The target is a ferredoxin from Candidatus Woesearchaeota archaeon, possibly a single domain of the full protein. The binding site combines strands bearing charged and hydrophobic side chains with neighbouring loops.

Target sequence: MGKKYKIIYDKKGCIGGTICADVAPDFWKMEGDIATLTKPSAQKNEEYEELIIDEKDLQINIEAAEGCPVYVIKIIDLETGEQIVPKPR

Starting nanobody sequence: QVQLQESGGGLVQAGGSLRLSCAASGYTISDDTVGWYRQAPGKEREFVAAILSLGGTHYADSVKGRFTISRDNAKNTVYLQMNSLKPEDTAVYYCAALDTSGLPRLYWGQGTQVTVSS

Here is the predicted structure of the unmutated complex.
């Protein structure tokens, strides 16, 4: 089985338009002014959304997350605990 | 200090069941993702199951329909119910907890041995 990664999305942050939905439409869509995860397994409340993805989906979601200037999307390696996006300073 | 203590492993016949427990201290199991991993001799450690802070669950394809992850917040404990066990499930099983209160960090338990005999 491949490696797993966690997406955590802070909905209260400012998102720059439709970038994540344009880059990764299989994972992101726009609902009104904010993005939301499309996958049925995504867990959501008023403040954040979370989803576990496989390694094959990592790169497209990195690209979606990096398109946001305020980095409201974080991606974490679930075997090492490493934050992939945004990269730690 | 975060500590994770696995228990419930042992020897079981194929087709049998075991329930593993991961008791946490210094960490609230509903704060973030808690997962189970396993490592058989000569193999890389592999993902088995996870429960997210909001209660969603994820499983490796090899265990779907046979294993169930759950948690009891009052006991601060995560469980892995393993049914219809096969010899291929023989491994050391580890729980791991994600802490994102600062830079992300993953805490690991010591592991518990599960051995499934034919």
């Amino acid at each position: 089985m491949g490696k797993k990664y966690k997406i955590i999305y802070d909905k209260k942050g400012c998102i720059g338009g439709t970038i994540c939905a344009d880059v990764a439409p299989d994972f992101w869509k726009m609902e009104g002014d904010i993005a939301t995860l499309t996958k049925p397994s995504a867990q959501k409340n008023e403040e954040y959304e979370e989803l576990i993805i496989d390694e094959k989906d990592l790169q497209i979601n990195i690209e979606a997350a990096e398109g946001c200037p305020v980095y409201v999307i974080k991606i974490i390696d679930l075997e090492t605990g490493e934050q992939i996006v945004p990269k730690p300073r | 200090q975060v500590q994770l203590q696995e228990s419930g492993g042992g020897l079981v016949q194929a087709g049998g069941s075991l329930r593993l427990s991961c008791a946490a201290s210094g960490y609230t199991i509903s704060d973030d993702t808690v997962g189970w991993y396993r490592q058989a001799p000569g193999k890389e450690r592999e993902f088995v199951a996870a429960i997210l802070s909001l209660g969603g669950t994820h499983y490796a394809d090899s265990v779907k329909g046979r294993f169930t992850i759950s948690r009891d917040n009052a006991k601060n404990t995560v469980y892995l119910q393993m049914n219809s066990l096969k010899p291929e499930d023989t491994a050391v099983y580890y729980c791991a907890a994600l802490d994102t209160s600062g830079l992300p960090r993953l805490y690991w338990g010591q592991g518990t041995q599960v051995t499934v005999s034919s």

Numbering runs sequentially along each chain, without an antibody numbering scheme. All structures and binding outcomes here come from computation rather than measurement.

At the start, the binder's CDR1 meets target Lys6, while CDR2 lies against target Gln43 to Asn45, Tyr48, Glu50 and Ile52. CDR3 and the framework cover the target's C-terminal region around Ile76 and Glu79. Every mutation is in the binder, and each variant is compared with the baseline, the best design so far.

## Variant 1

Problem: What does H58N, in CDR2, do?

Solution: It is predicted to strengthen binding and becomes the baseline. Like the histidine, binder Asn58 rests against target Ile52, but it also hydrogen-bonds to target Lys4. An amide oxygen is a good acceptor for lysine, which probably explains the gain.

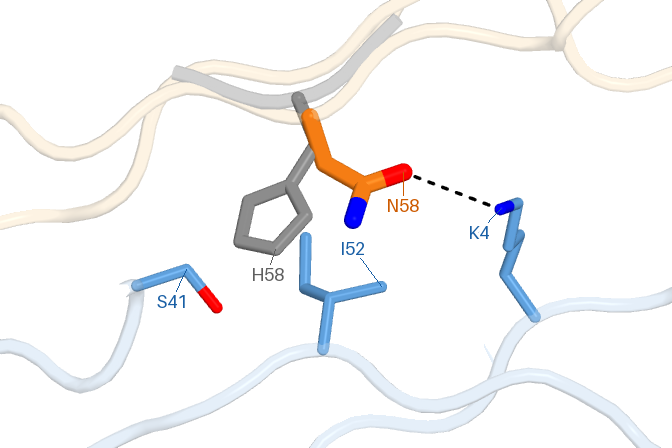
H58N near target Lys4 and Ile52, with the old side chain gray, the new one orange and target residues blue. These views use one predicted model apiece and draw its polar contacts as dashes; the text goes by what most predictions agree on, which may be fewer bonds.

## Variant 2

Problem: How does N58P/Y59F/T100V, spanning CDR2 and CDR3, fare?

Solution: It is a far poorer predicted binder. Binder Pro58 still meets target Ile52 but cannot hydrogen-bond to Lys4. Phe59 loses the tyrosine's faint contact with target Lys4, and Val100 only grazes target Ile8, where threonine sat firmly. Binder Asp32 and Leu52 also lose target Lys6. Weaker engagement of both lysines may be responsible, but no single mutation can be blamed.

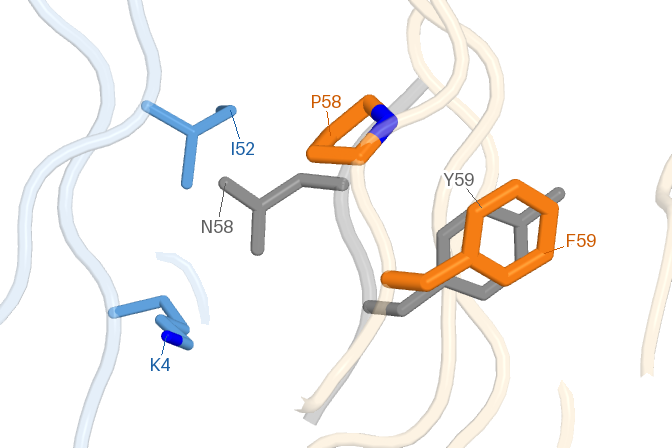
N58P and Y59F with target Lys4 and Ile52.

## Variant 3

Problem: What follows from L52N/L54V in CDR2?

Solution: Predicted binding is much worse, and the complex cannot be modelled reliably. In the baseline, binder Leu52 lies against target Lys6, Glu50 and Ile52, while Leu54 fits among target Gln43 to Asn45, Tyr48 and Glu50. A polar amide and a shorter valine plausibly fill these spaces poorly.

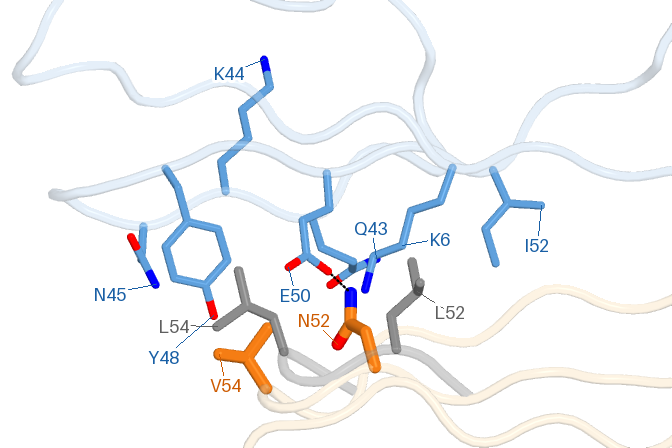
L52N and L54V with target Lys6, Gln43, Tyr48, Glu50 and Ile52.

## Variant 4

Problem: How does S53K/R105T, in CDR2 and CDR3, compare?

Solution: It is superior by the score, and both mutations carry forward. Binder Ser53 gives up side-chain hydrogen bonds to target Tyr48 and Glu50. Lys53 instead leans on the tyrosine ring and keeps the backbone bond to Glu50. Position 105 skims target Gly81 before and after.

Elsewhere, binder Leu52 gains target Leu51, while Asp32 comes close to the like-charged target Glu50. Lysine may suit this aromatic, acidic patch, although its effect is not isolated.

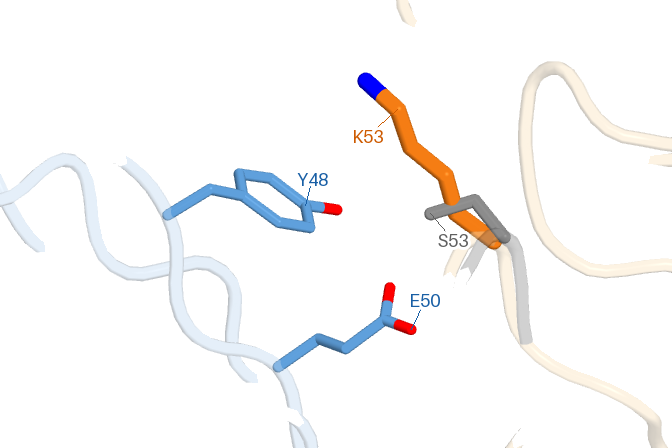
S53K beside target Tyr48 and Glu50.

## Variant 5

Problem: What is the effect of Y59R/T100I?

Solution: Predicted binding is about unchanged, so the baseline stays. Binder position 59 still only brushes target Lys4, and position 100 remains at the fringe of target Ile8 and Ile76. Binder Asp32 no longer crowds target Glu50, without evident benefit.

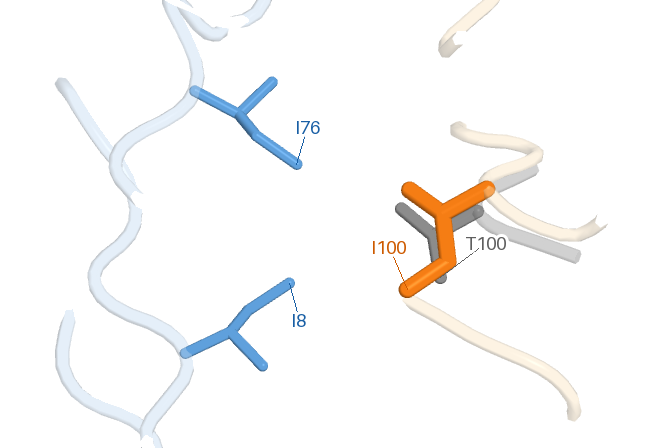
T100I near target Ile8 and Ile76.

## Variant 6

Problem: What happens with L52M/Y59F/L98P?

Solution: The variant is far inferior by the score. Binder Met52 keeps leucine's contacts with target Glu50, Leu51 and Ile52, and Phe59 remains peripheral. In CDR3, however, Pro98 loses target Ile76, and Pro104 loses both Ile76 and Gln83. Proline may reshape the loop and uncover this hydrophobic spot, though the other mutations could contribute.

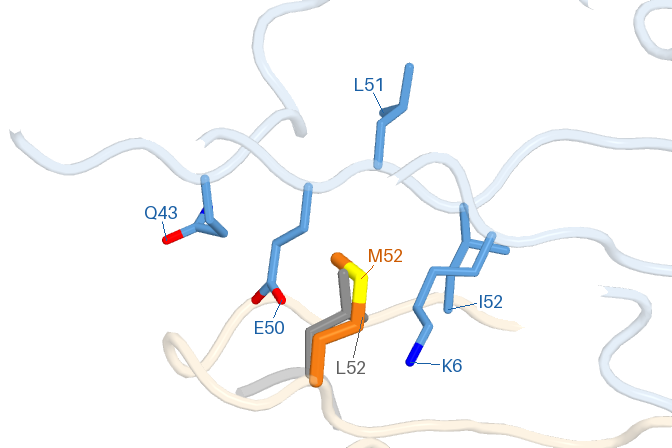
L52M among target Glu50, Leu51 and Ile52.

## Variant 7

Problem: What does T100D do by itself?

Solution: It is level with the baseline by the score and is not kept. Binder Asp100 trades glancing contacts with target Ile8 and Ile76 for a salt bridge to Lys74, while binder Leu52 loses target Leu51. The cost of stripping water from the charges may offset the new pairing.

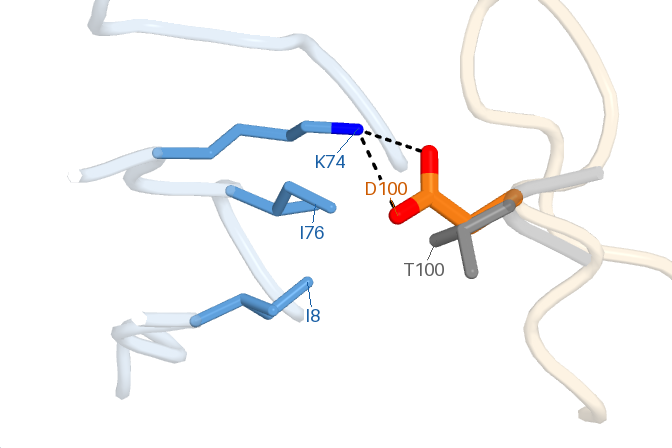
T100D with target Ile8, Lys74 and Ile76.

## Variant 8

Problem: How does T33W/A50Y, in CDR1 and CDR2, fare?

Solution: It is predicted to bind much worse, with no dependable placement on the target. In the baseline, binder Thr33 hydrogen-bonds to target Lys6, and Ala50 just reaches target Ile52. Two large rings may not fit here, and tryptophan lacks threonine's hydroxyl.

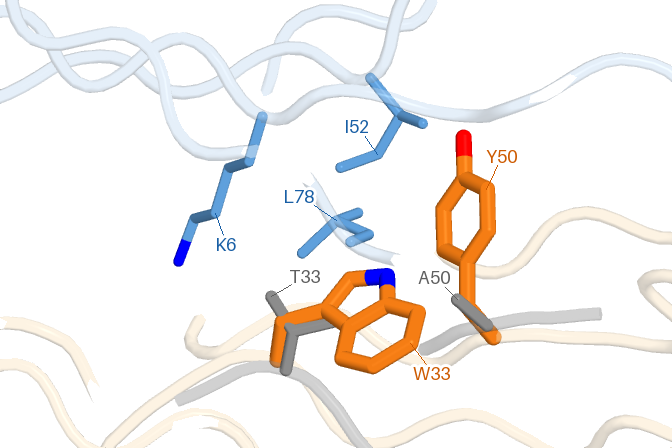
T33W and A50Y with target Lys6, Ile52 and Leu78.

## Variant 9

Problem: What results from G56T/P104K/L106I?

Solution: The combination is predicted to weaken binding greatly. Binder Thr56 adds side-chain contacts with target Gln43, including a hydrogen bond, and neighbouring CDR2 residues also engage Gln43. Meanwhile, binder Lys53 loses target Tyr48 and Glu50. In CDR3, Lys104 keeps target Gln83 but loses Ile76, and Ile106 adds a backbone hydrogen bond to target Thr80. The new bonds apparently cannot compensate for a shifted CDR2 and less cover over Ile76.

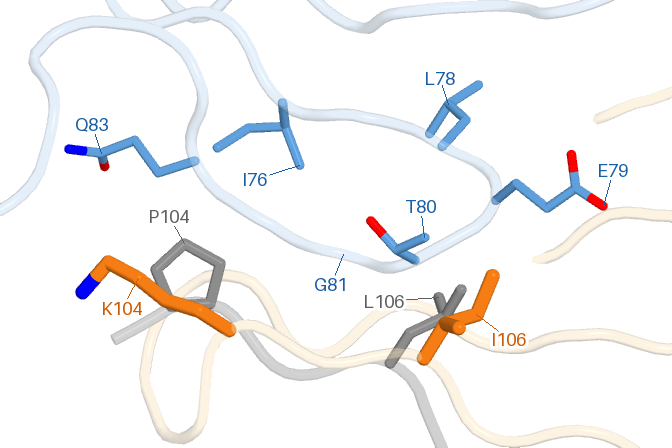
P104K and L106I with target Ile76, Glu79, Thr80 and Gln83.

## Variant 10

Problem: What does L52T do alone?

Solution: It gives a far poorer predicted binder, whose position on the target is uncertain. Binder Leu52 lies across target Glu50, Leu51 and Ile52, a surface that the shorter, more polar threonine probably cannot cover. This suggests that losing Leu52 could also suffice to explain variant 3.

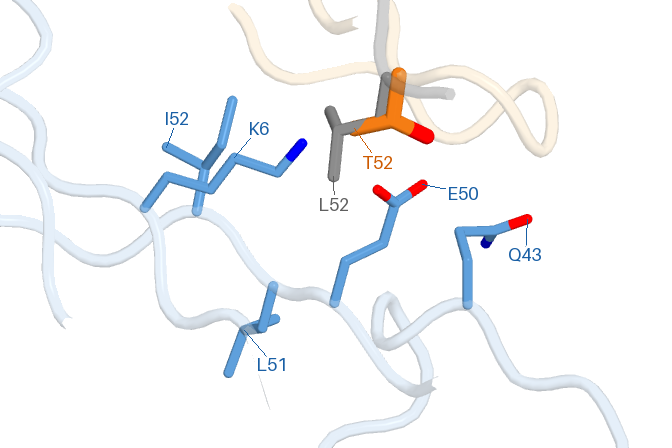
L52T overlaid on the baseline's pose, near target Glu50, Leu51 and Ile52.

## Variant 11

Problem: How does D32L/T100D/L106I, in CDR1 and CDR3, compare?

Solution: It is predicted to bind better, and all three mutations enter the baseline. Binder Leu32 has no lasting target contact. Asp100 takes over from Asp32 the salt bridge to target Lys6, along with the proximity to Glu50, and its backbone hydrogen-bonds to Lys74. Ile106 keeps target Glu79 and Thr80 and adds Gly81.

Binder Thr33, Tyr37 and Phe47 also gain contacts with target Lys6, the Glu79 backbone and Leu78, respectively, while Leu52 loses target Leu51. Because T100D alone is neutral, the gain seems to need one or both of the other mutations. Removing Asp32 may free Lys6 for a better-placed partner.

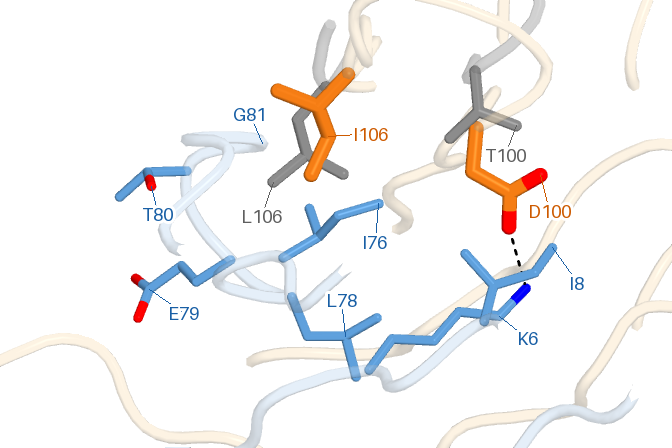
T100D and L106I with target Lys6, Glu79, Thr80 and Gly81.

## Variant 12

Problem: What follows from T33I/L54I/G56D?

Solution: The variant is far inferior by the score and yields no trustworthy model of the complex. Binder Ile33 lacks the hydroxyl that bonds to target Lys6, and Ile54 moves a branch point in the residue facing target Tyr48. Asp56 puts a charge where glycine's backbone meets target Gln43, in the vicinity of Glu50. These effects cannot be separated here.

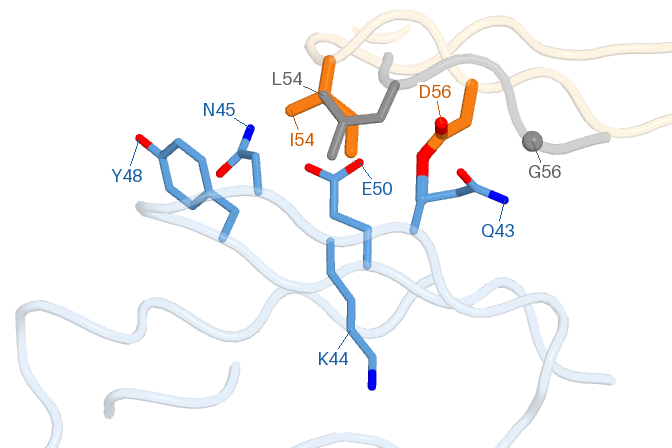
L54I and G56D with target Gln43, Tyr48 and Glu50.

## Variant 13

Problem: What is the effect of K53N/G56T/P104I?

Solution: Predicted binding is much weaker. Binder Asn53 replaces a like-charge approach to target Lys6 with a hydrogen bond, but no longer rests on Tyr48. Thr56 leaves target Gln43 for Ser41, Glu50 and Ile52, while Ile104 keeps target Ile76 and Gln83 and adds Gly81. Binder Thr33 and Phe47 lose side-chain packing with target Lys6 and Leu78. Many of these changes look favorable and do not readily explain the drop, though CDR2 rearranges, as it does with Thr56 in variant 9.

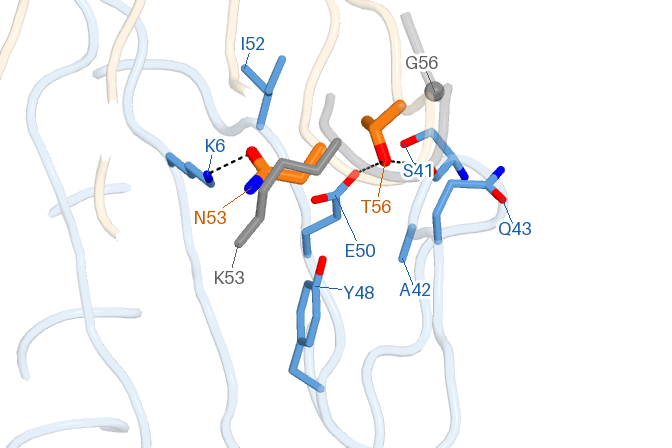
K53N and G56T with target Lys6, Ser41, Gln43, Tyr48 and Glu50.

## Variant 14

Problem: How does L52Y/G56S fare?

Solution: It is predicted to bind far worse. Binder Tyr52 gains target Leu51 and a hydrogen bond to the Ile52 backbone, but loses Lys6. Ser56 touches target Gln43 without glycine's backbone hydrogen bond, and binder Tyr37 loses its bond to target Glu79. The added bulk may disturb how the nanobody sits.

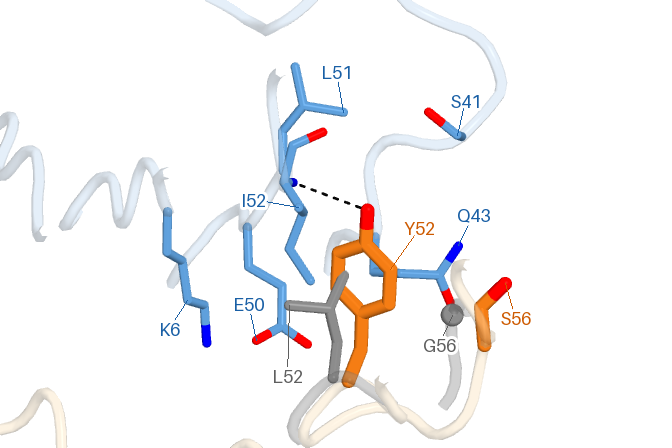
L52Y and G56S with target Lys6, Gln43, Leu51 and Ile52.

## Variant 15

Problem: What does N58P/Y59F do on the current baseline?

Solution: It is predicted to weaken binding. Binder Pro58 again keeps target Ile52 but forfeits the Lys4 hydrogen bond, and Phe59 has no persistent contact. Binder Thr33 and Leu52 lose packing against target Lys6, and Tyr37 loses its bond to target Glu79. The result fits a useful role for Asn58, although Y59F may share the cost.

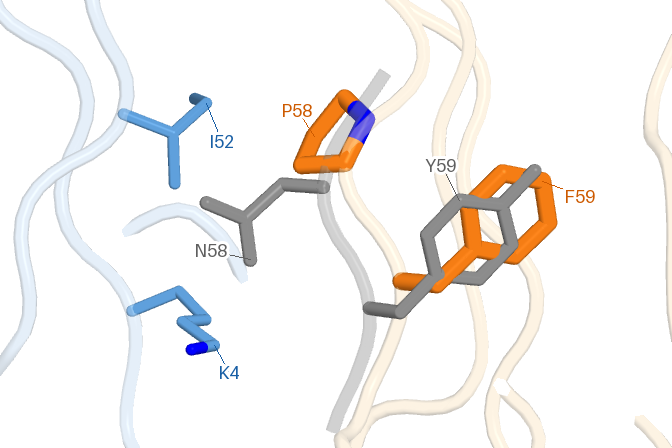
N58P and Y59F beside target Lys4 and Ile52.

## Variant 16

Problem: What does L54I do alone?

Solution: Predicted binding is essentially the same, and the baseline stays. Binder Ile54 preserves the contacts with target Gln43 to Asn45, Tyr48 and Glu50, including the backbone hydrogen bond. Either isomer seems to fit, so the drop in variant 12 probably involves T33I, G56D or both.

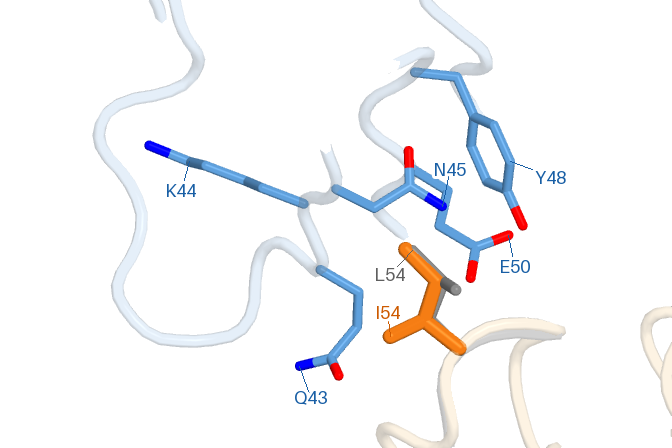
L54I among target Gln43, Lys44, Asn45, Tyr48 and Glu50.

## The resulting design

The best design is variant 11, carrying D32L/S53K/H58N/T100D/R105T/L106I. It is a far better predicted binder than the start, and its interface is modelled with confidence.

Final sequence: QVQLQESGGGLVQAGGSLRLSCAASGYTISDLTVGWYRQAPGKEREFVAAILKLGGTNYADSVKGRFTISRDNAKNTVYLQMNSLKPEDTAVYYCAALDDSGLPTIYWGQGTQVTVSS

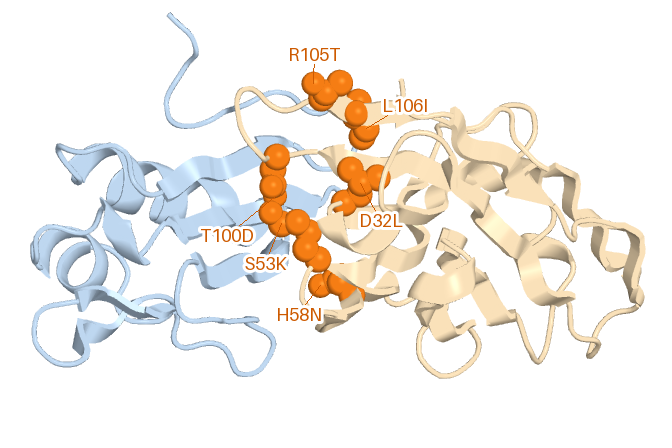
The whole final complex, with the target pale blue, the binder pale orange and side chains that differ from the start as orange spheres.

## What this target wants

The predictions favor a CDR2 fitted closely to the strands around target Glu50. That means leucine at binder position 52, leucine or isoleucine at 54, and asparagine at 58 to accept a hydrogen bond from target Lys4. Lys53 against target Tyr48 and Gly56 beside Gln43 also appear suitable, though neither is tested alone.

Target Lys6 is best served in these models by binder Thr33's hydroxyl and an aspartate at 100, introduced together with Leu32 and Ile106. Nonpolar binder Leu98 and Pro104 cover target Ile76. Binder Tyr37, Arg45, Phe47, Ile106 and Trp108 surround target Leu78 and Glu79, with Arg45 supplying a salt bridge.

The predictions argue most directly against threonine at binder position 52. On evidence from combined mutations, they also disfavor other replacements of Leu52, any tested side chain at 56, proline at 58 or 98, bulky rings at 33 and 50, and replacing Thr33 or Pro104. Extra hydrogen bonds bring no predicted benefit in the variants that displace CDR2.